# Nanobody variants against a bacterial uroporphyrinogen-III C-methyltransferase

The surface this nanobody covers on bacterial uroporphyrinogen-III C-methyltransferase consists of one exposed helix face, the end of the last helix with its short tail, and the nearby N-terminus. All structures and binding changes described here are computed predictions, not measurements.

Target sequence: MAEIRIKRVYETPTENDGFRVLVDRLWPRGISKEHAALADWWKDIAPSPELRKWFGHKAENFAEFTEKYRTELSTGSAAPAHMKTAAEHLAKGENVTLLYGAKDPKLNQAVVLRDWMNGMMDK

Starting binder sequence: QVQLQESGGGLVQAGGSLRLSCAASGRTDSISRMGWYRQAPGKEREFVATIGSDGRISYADSVKGRFTISRDNAKNTVYLQMNSLKPEDTAVYYCAALAFRYSPSGIFFRIRFYWGQGTQVTVSS

In silico complex, binder last:
């Protein structure tokens, strides 16, 4: 079954990445459009600038960041269309890879977004 | 809830044809796509074909040109016409439906995949 994955945008694209989408609000430093090989850029699904600044990638803030970001996803207007797009790729047997720039593979918004998106789908 | 009922499976010789049907019942107004997956013994379930309520169709490369998916919106039924069947098409074929469910406010939604029980297709050489 196809799945939603996360991957750092600097890692080499592979065929198994499927639908590749950047979920940072700002373009990551040091990568060209050609190397990123994006299908789309969902900048409006990324955490608000205020929440991102408050989080500061500090481990002690991650639990509260998670709750606040999930609230932004559930109450904002950006997520429904992107969720529909993701689900349609999955239904075609194609993986969806959420790309992020942050160095920490565990304490980043893509982890939260993947988990939130999976919770919105009952496979 | 959405319920899916497949029919039309069976035994056929290589080169032959079969037509699968999948009828959806229940809250069918929430269905955005219906389609077919298959699972051969010892293998993972794999995508075959889908058709959306908007009419958009997708096929797996292995079946393109041989299989045709179609939909009767009035009956909430999808069909898979399988031509030029090969022994490697032997599998249990599952109907699937992708459904969107919205809260009363229309802001929050859920996405659910529904699955049928499967129908066996066996292609003899």
């Amino acid at each position: 079954m196809a799945e939603i994955r996360i991957k750092r945008v600097y890692e080499t694209p592979t065929e198994n990445d499927g639908f590749r989408v950047l979920v940072d609000r700002l373009w990551p430093r040091g990568i060209s459009k050609e190397h990123a090989a994006l299908a789309d850029w969902w900048k409006d699904i990324a955490p608000s600038p205020e929440l991102r600044k408050w989080f500061g990638h500090k481990a002690e803030n991650f639990a509260e960041f998670t709750e606040k970001y999930r609230t932004e996803l559930s109450t904002g207007s950006a997520a429904p269309a992107h969720m529909k797009t993701a689900a349609e790729h999955l239904a075609k047997g194609e993986n969806v890879t959420l790309l992020y720039g942050a160095k920490d593979p565990k304490l980043n918004q893509a982890v939260v977004l993947r988990d939130w998106m999976n919770g919105m789908m009952d496979k | 809830q959405v319920q899916l009922q497949e029919s039309g499976g069976g035994l056929v010789q290589a080169g032959g044809s079969l037509r699968l049907s999948c009828a959806a019942s229940g809250r069918t107004d929430s269905i955005s796509r219906m389609g077919w997956y298959r699972q051969a013994p010892g293998k993972e379930r794999e995508f075959v074909a889908t058709i959306g309520s908007d009419g958009r169709i997708s096929y797996a490369d292995s079946v393109k040109g041989r299989f045709t998916i179609s939909r009767d919106n009035a009956k909430n039924t999808v069909y898979l016409q399988m031509n030029s069947l090969k022994p490697e098409d032997t599998a249990v074929y599952y109907c699937a439906a992708l459904a969107f469910r919205y809260s009363p406010s229309g802001i929050f939604f859920r996405i659910r995949f529904y699955w049928g029980q499967g129908t066996q297709v066996t292609v003899s050489s």

The target's helix face runs from Pro80 to Lys92, and its tail ends in Met121, Asp122 and Lys123. The binder's CDR3 lies across both, while framework and CDR2 residues meet the target around Ala91, Lys92 and Met1. Each round makes one replacement in the parent, meaning the best design up to that point.

Round 1. The replacement is phenylalanine 113 to aspartate, in the binder's CDR3. Phe113 rests against target Ala91 and Lys123, and its backbone hydrogen-bonds to that of target Asp122. The variant is predicted to engage the target far less strongly than the parent, which stays in place. No reliable bound structure emerges, but a likely cause is the cost of putting a charge where a ring covered nonpolar surface.

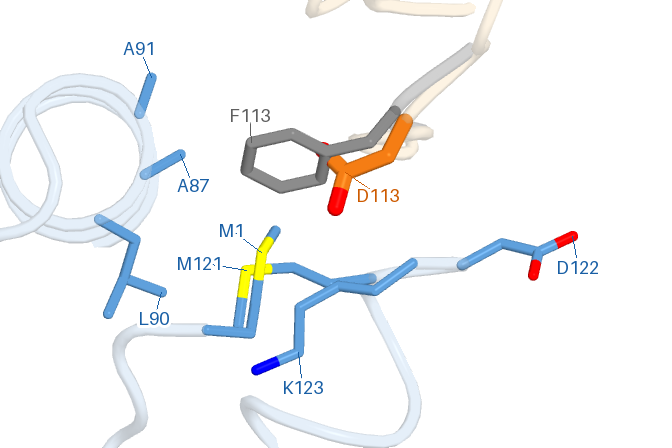
Phenylalanine 113 to aspartate, laid onto the parent's pose near target Met1, Ala91, Asp122 and Lys123, with the old side chain gray, the new one orange and target residues blue. These views use one predicted model apiece and draw its polar contacts as dashes; the text counts only contacts that most of the models share.

Round 2. Isoleucine 111 to histidine changes a CDR3 residue that touches target Met83, Ala87 and Met121 and pairs its backbone with target Met120 and Asp122. The prediction classes this replacement as strongly affinity-reducing, and it is dropped. The variant cannot be placed on the target with confidence. A bulky, polar ring probably fits poorly where the two backbones run so close together.

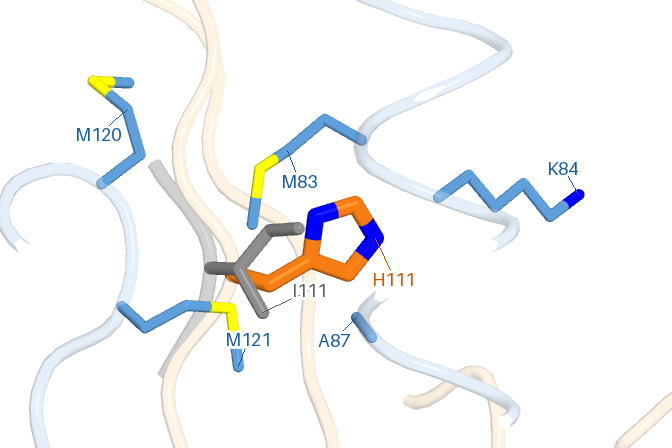
Isoleucine 111 to histidine, beside target Met83, Ala87, Met120 and Met121.

Round 3. Isoleucine 111 to alanine shortens the same side chain, the one against target Met83, Ala87 and Met121. In predicted binding, the advantage goes to the variant by a wide margin, and it becomes the parent. Ala111 gives up those side-chain contacts but keeps the backbone hydrogen bonds. Elsewhere, binder Ser32 gains a hydrogen bond to target Glu88, and binder Thr50 meets target Lys92. This suggests that isoleucine acts as a wedge, and that a methyl group lets the rest of the binder settle onto the helix.

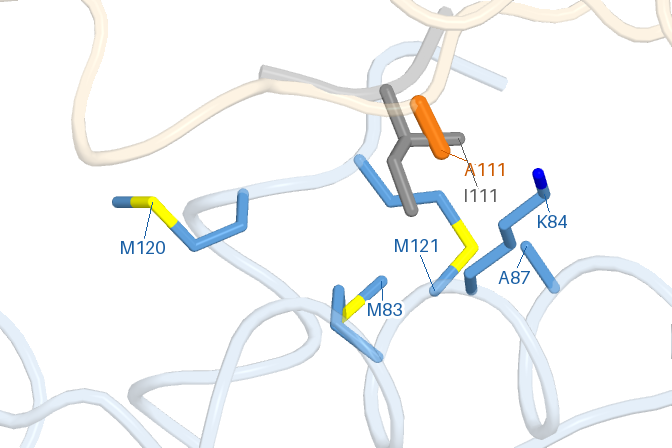
Isoleucine 111 to alanine, beside target Met83, Ala87, Met120 and Met121.

Round 4. Phenylalanine 108 to aspartate replaces a CDR3 ring that leans on target Met120. This leaves the design about an equally good binder in the model, and Phe108 is retained. Asp108 makes no lasting contact with the target, so the ring appears to contribute little in this parent.

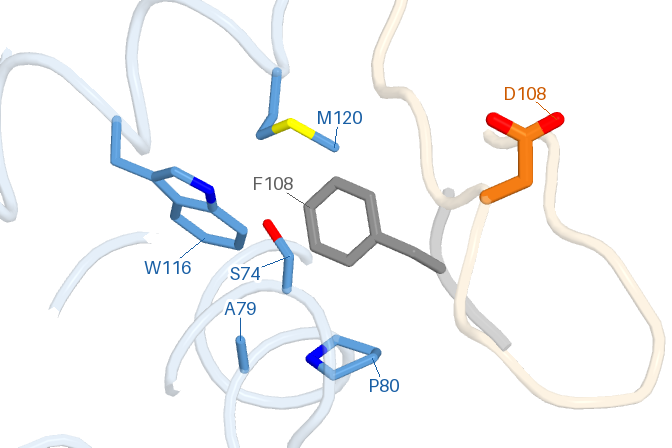
Phenylalanine 108 to aspartate, with target Pro80, Trp116 and Met120.

Round 5. Arginine 56 to aspartate reverses the charge of a CDR2 residue that has no stable contact with the target. Carrying it, the binder is predicted to bind better than the parent, and Asp56 goes forward alongside Ala111. The new carboxylate forms a salt bridge with target Lys92. The gain plausibly comes from offering that lysine an opposite charge in place of a like one.

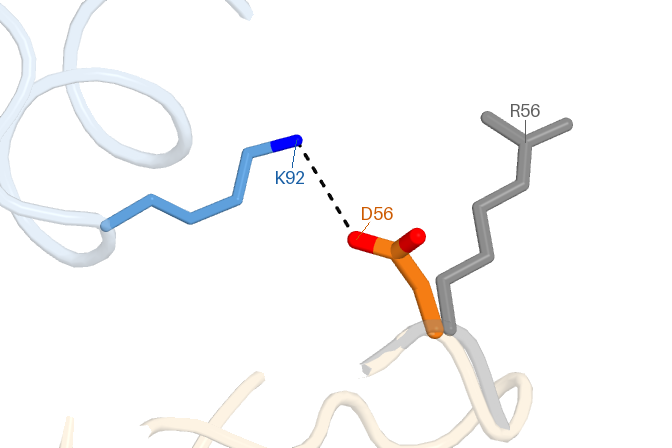
Arginine 56 to aspartate, with target Lys92.

Round 6. Arginine 112 to histidine alters a CDR3 residue that lies against target Asp122. The variant is expected to engage the target about as strongly as the parent does, and it is not kept. His112 stays against Asp122 and adds a hydrogen bond to it. Binder Phe113 picks up target Ala87, while binder Phe109 loses target Pro80, and these small shifts may cancel.

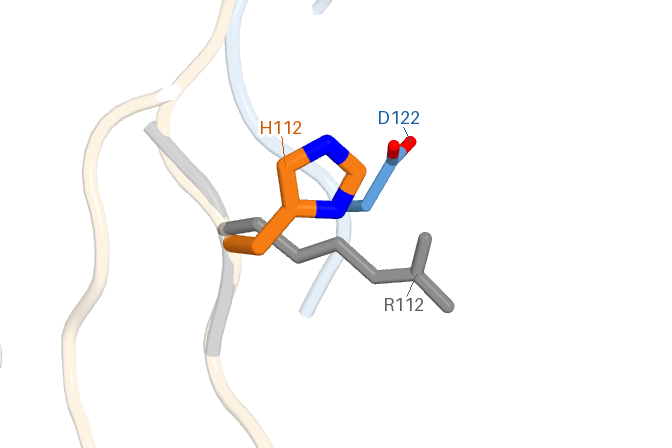
Arginine 112 to histidine, with target Asp122.

Round 7. Leucine 98 to asparagine changes the CDR3 residue that covers target Ala87, Glu88 and Ala91. The replacement is computed to be sharply affinity-reducing, so Leu98 stays. The model finds no dependable binding arrangement. Asparagine is close to leucine in size, which points to polarity as the problem, since the methyl groups of the target's alanines offer an amide no hydrogen-bond partner.

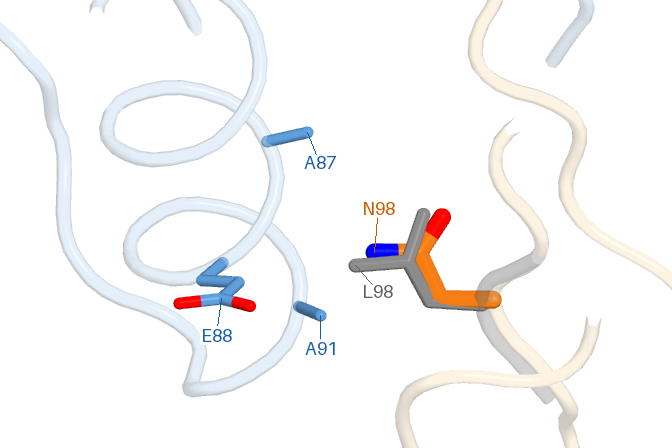
Leucine 98 to asparagine, with target Ala87, Glu88 and Ala91.

Round 8. Alanine 111 to isoleucine puts the starting residue into a parent that now has Asp56. Ala111 holds target Met120 and Asp122 through its backbone alone. The predicted advantage lies heavily with the parent, which keeps its alanine. Ile111 again touches target Met83, Ala87 and Met121, and the salt bridge to target Asp122 passes from binder Arg110 to Arg112. The extra bulk seems to shift the loop at a cost that the added contacts do not repay.

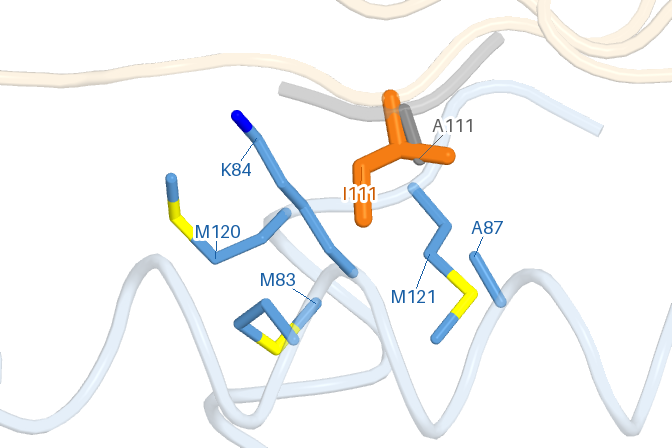
Alanine 111 to isoleucine, beside target Met83, Ala87, Met120 and Met121.

Round 9. Phenylalanine 113 to asparagine replaces a ring that, in this parent, contacts target Met1, Ala91 and Lys123. It leaves the design a weaker predicted binder and is set aside. Asn113 keeps the backbone bond to target Asp122 but none of the ring's packing, although binder Arg45 now reaches target Met1. Together with the aspartate result, this suggests that the site needs nonpolar bulk and that backbone pairing cannot substitute for it.

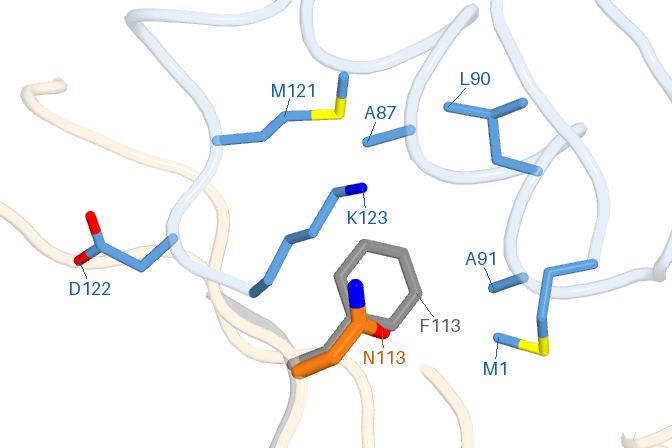
Phenylalanine 113 to asparagine, with target Met1, Ala91, Asp122 and Lys123.

Round 10. Serine 32 to lysine changes the CDR1 residue that hydrogen-bonds to target Glu88. With lysine there, the binder is modelled to bind much like the parent, and Ser32 remains. Lys32 forms no persistent target contact, despite the nearby acid. Binder Arg110 gains packing against target Asp122, while binder Phe100 loses target Ala87 and binder Phe109 loses target Pro80. The serine's hydrogen bond therefore looks dispensable.

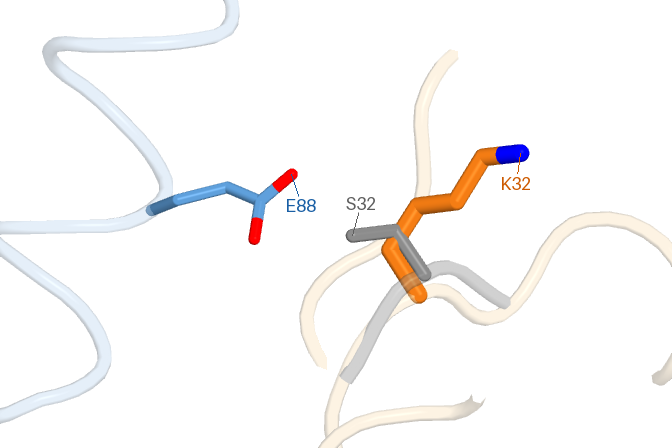
Serine 32 to lysine, with target Glu88.

Round 11. Alanine 111 to valine places a branched side chain on the stretch of backbone paired with target Met120 and Asp122. The variant is predicted to engage the target less strongly than the parent, and Ala111 is kept. Val111 preserves the pairing and touches target Ala87 and Met121. Binder Arg110, however, loses its hydrogen bond to the backbone of target Gly119 and yields the Asp122 salt bridge to binder Arg112. The resemblance to isoleucine, with a smaller penalty for a smaller residue, supports crowding as the cause.

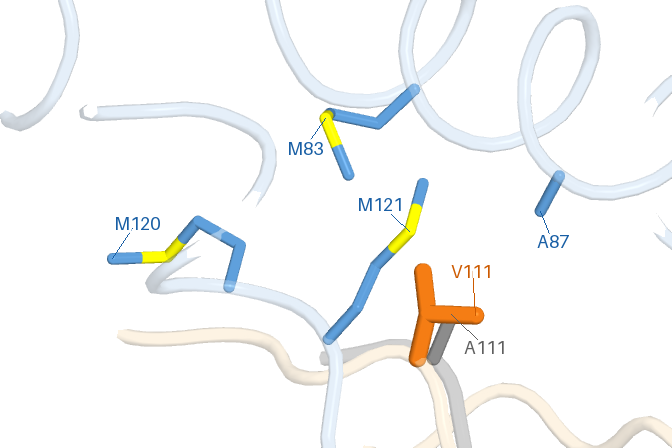
Alanine 111 to valine, beside target Met83, Ala87, Met120 and Met121.

Round 12. Serine 32 to tyrosine puts an aromatic ring in place of the small residue bonded to target Glu88. The model classes it as affinity-reducing, and the parent stands. Tyr32 only grazes target Lys84, and neighbouring binder Arg33 loses its salt bridge with Glu88. Because lysine gives up the serine's hydrogen bond without a clear penalty, disturbance of Arg33 is the likelier explanation.

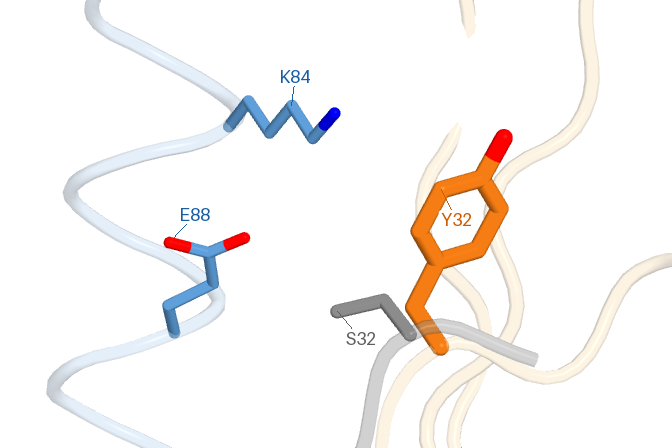
Serine 32 to tyrosine, with target Lys84 and Glu88.

Round 13. Serine 58 to alanine removes the hydroxyl from a CDR2 residue in marginal contact with target Lys92. Predicted binding is roughly a tie, so Ser58 stays. Ala58 sits against the lysine, but either small side chain appears to serve here.

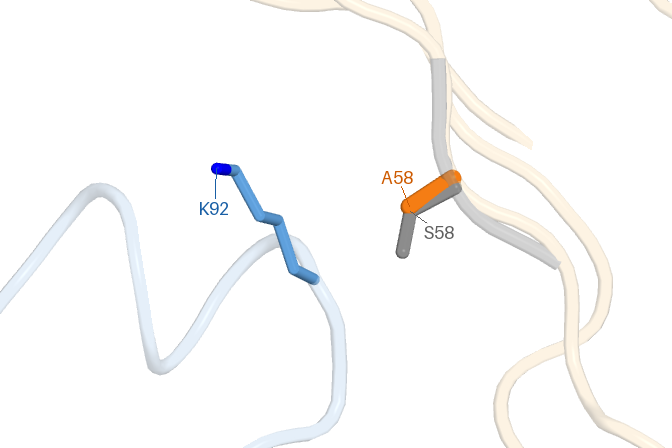
Serine 58 to alanine, with target Lys92.

Round 14. Phenylalanine 100 to arginine changes a CDR3 ring that lies across target Lys84, Ala87 and Glu88. This makes the design a far weaker binder in the prediction, and Phe100 is retained. There is no trustworthy pose from which to read new contacts. The ring probably covers the alanine and the hydrocarbon stems of the charged residues, whereas arginine would cover them less well and bring a positive charge near Lys84.

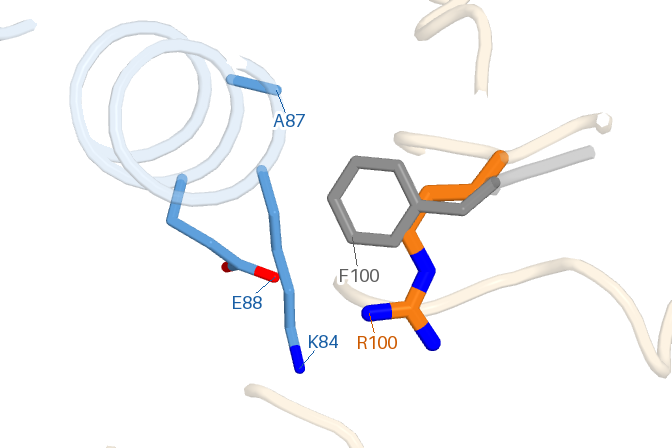
Phenylalanine 100 to arginine, with target Lys84, Ala87 and Glu88.

Round 15. Phenylalanine 109 to leucine changes the CDR3 residue resting on target Pro80, Met83 and Lys84. Carrying leucine, the binder is expected to bind better than the parent, and the replacement is kept. Leu109 only brushes target Met120, while binder Phe108 takes over Pro80, Met83 and Lys84. The patch thus remains under an aromatic ring, perhaps in a more comfortable loop conformation.

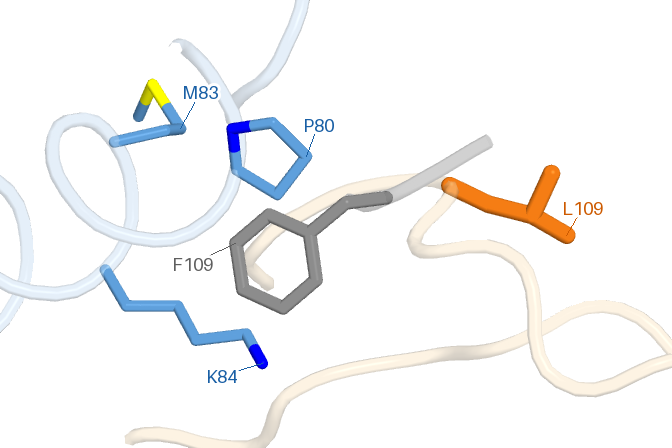
Phenylalanine 109 to leucine, with target Pro80, Met83 and Lys84.

The best design overall combines Asp56, Leu109 and Ala111. It is predicted to bind far better than the starting binder, and its interface is modelled with confidence.

Final binder sequence: QVQLQESGGGLVQAGGSLRLSCAASGRTDSISRMGWYRQAPGKEREFVATIGSDGDISYADSVKGRFTISRDNAKNTVYLQMNSLKPEDTAVYYCAALAFRYSPSGIFLRARFYWGQGTQVTVSS

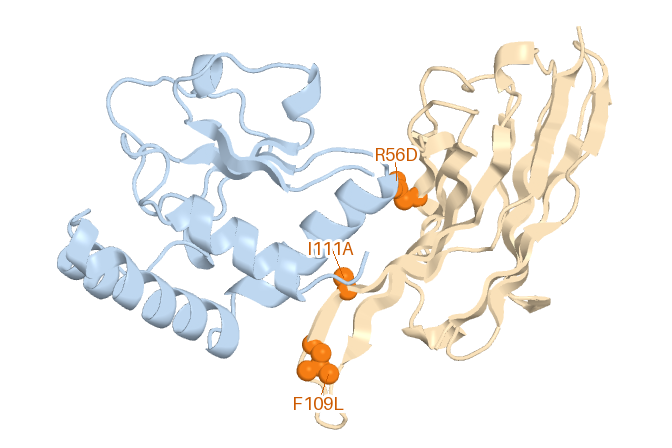
The whole final complex, with the target pale blue, the binder pale orange and the side chains that differ from the start as orange spheres.

Against this target, the predictions favor nonpolar cover for the helix face and the surface beside the tail. Binder Leu98, Phe100 and Phe113 provide it around target Ala87 and Ala91, and every polar or charged replacement tried at those positions weakens predicted binding. The best design also has a ring over target Pro80, Met83 and Lys84, supplied by Phe108 with leucine at 109. The tolerance of aspartate at binder position 108 is seen only with Phe109 present and should not be assumed in this arrangement.

Along the tail, the predictions favor backbone pairing of binder residues 111 and 113 with the target's Met120 to Asp122 segment, with a side chain as small as alanine at 111. Valine, isoleucine and histidine are best avoided there, even though the first two add contacts. Around this core, the favored charges are an acid at binder position 56 for target Lys92, binder Arg33 for target Glu88 and binder Arg110 for target Asp122, although the evidence for both arginines is indirect. Binder positions 58 and 112 tolerate the replacements tried, while position 32 accepts serine or lysine but disfavors tyrosine.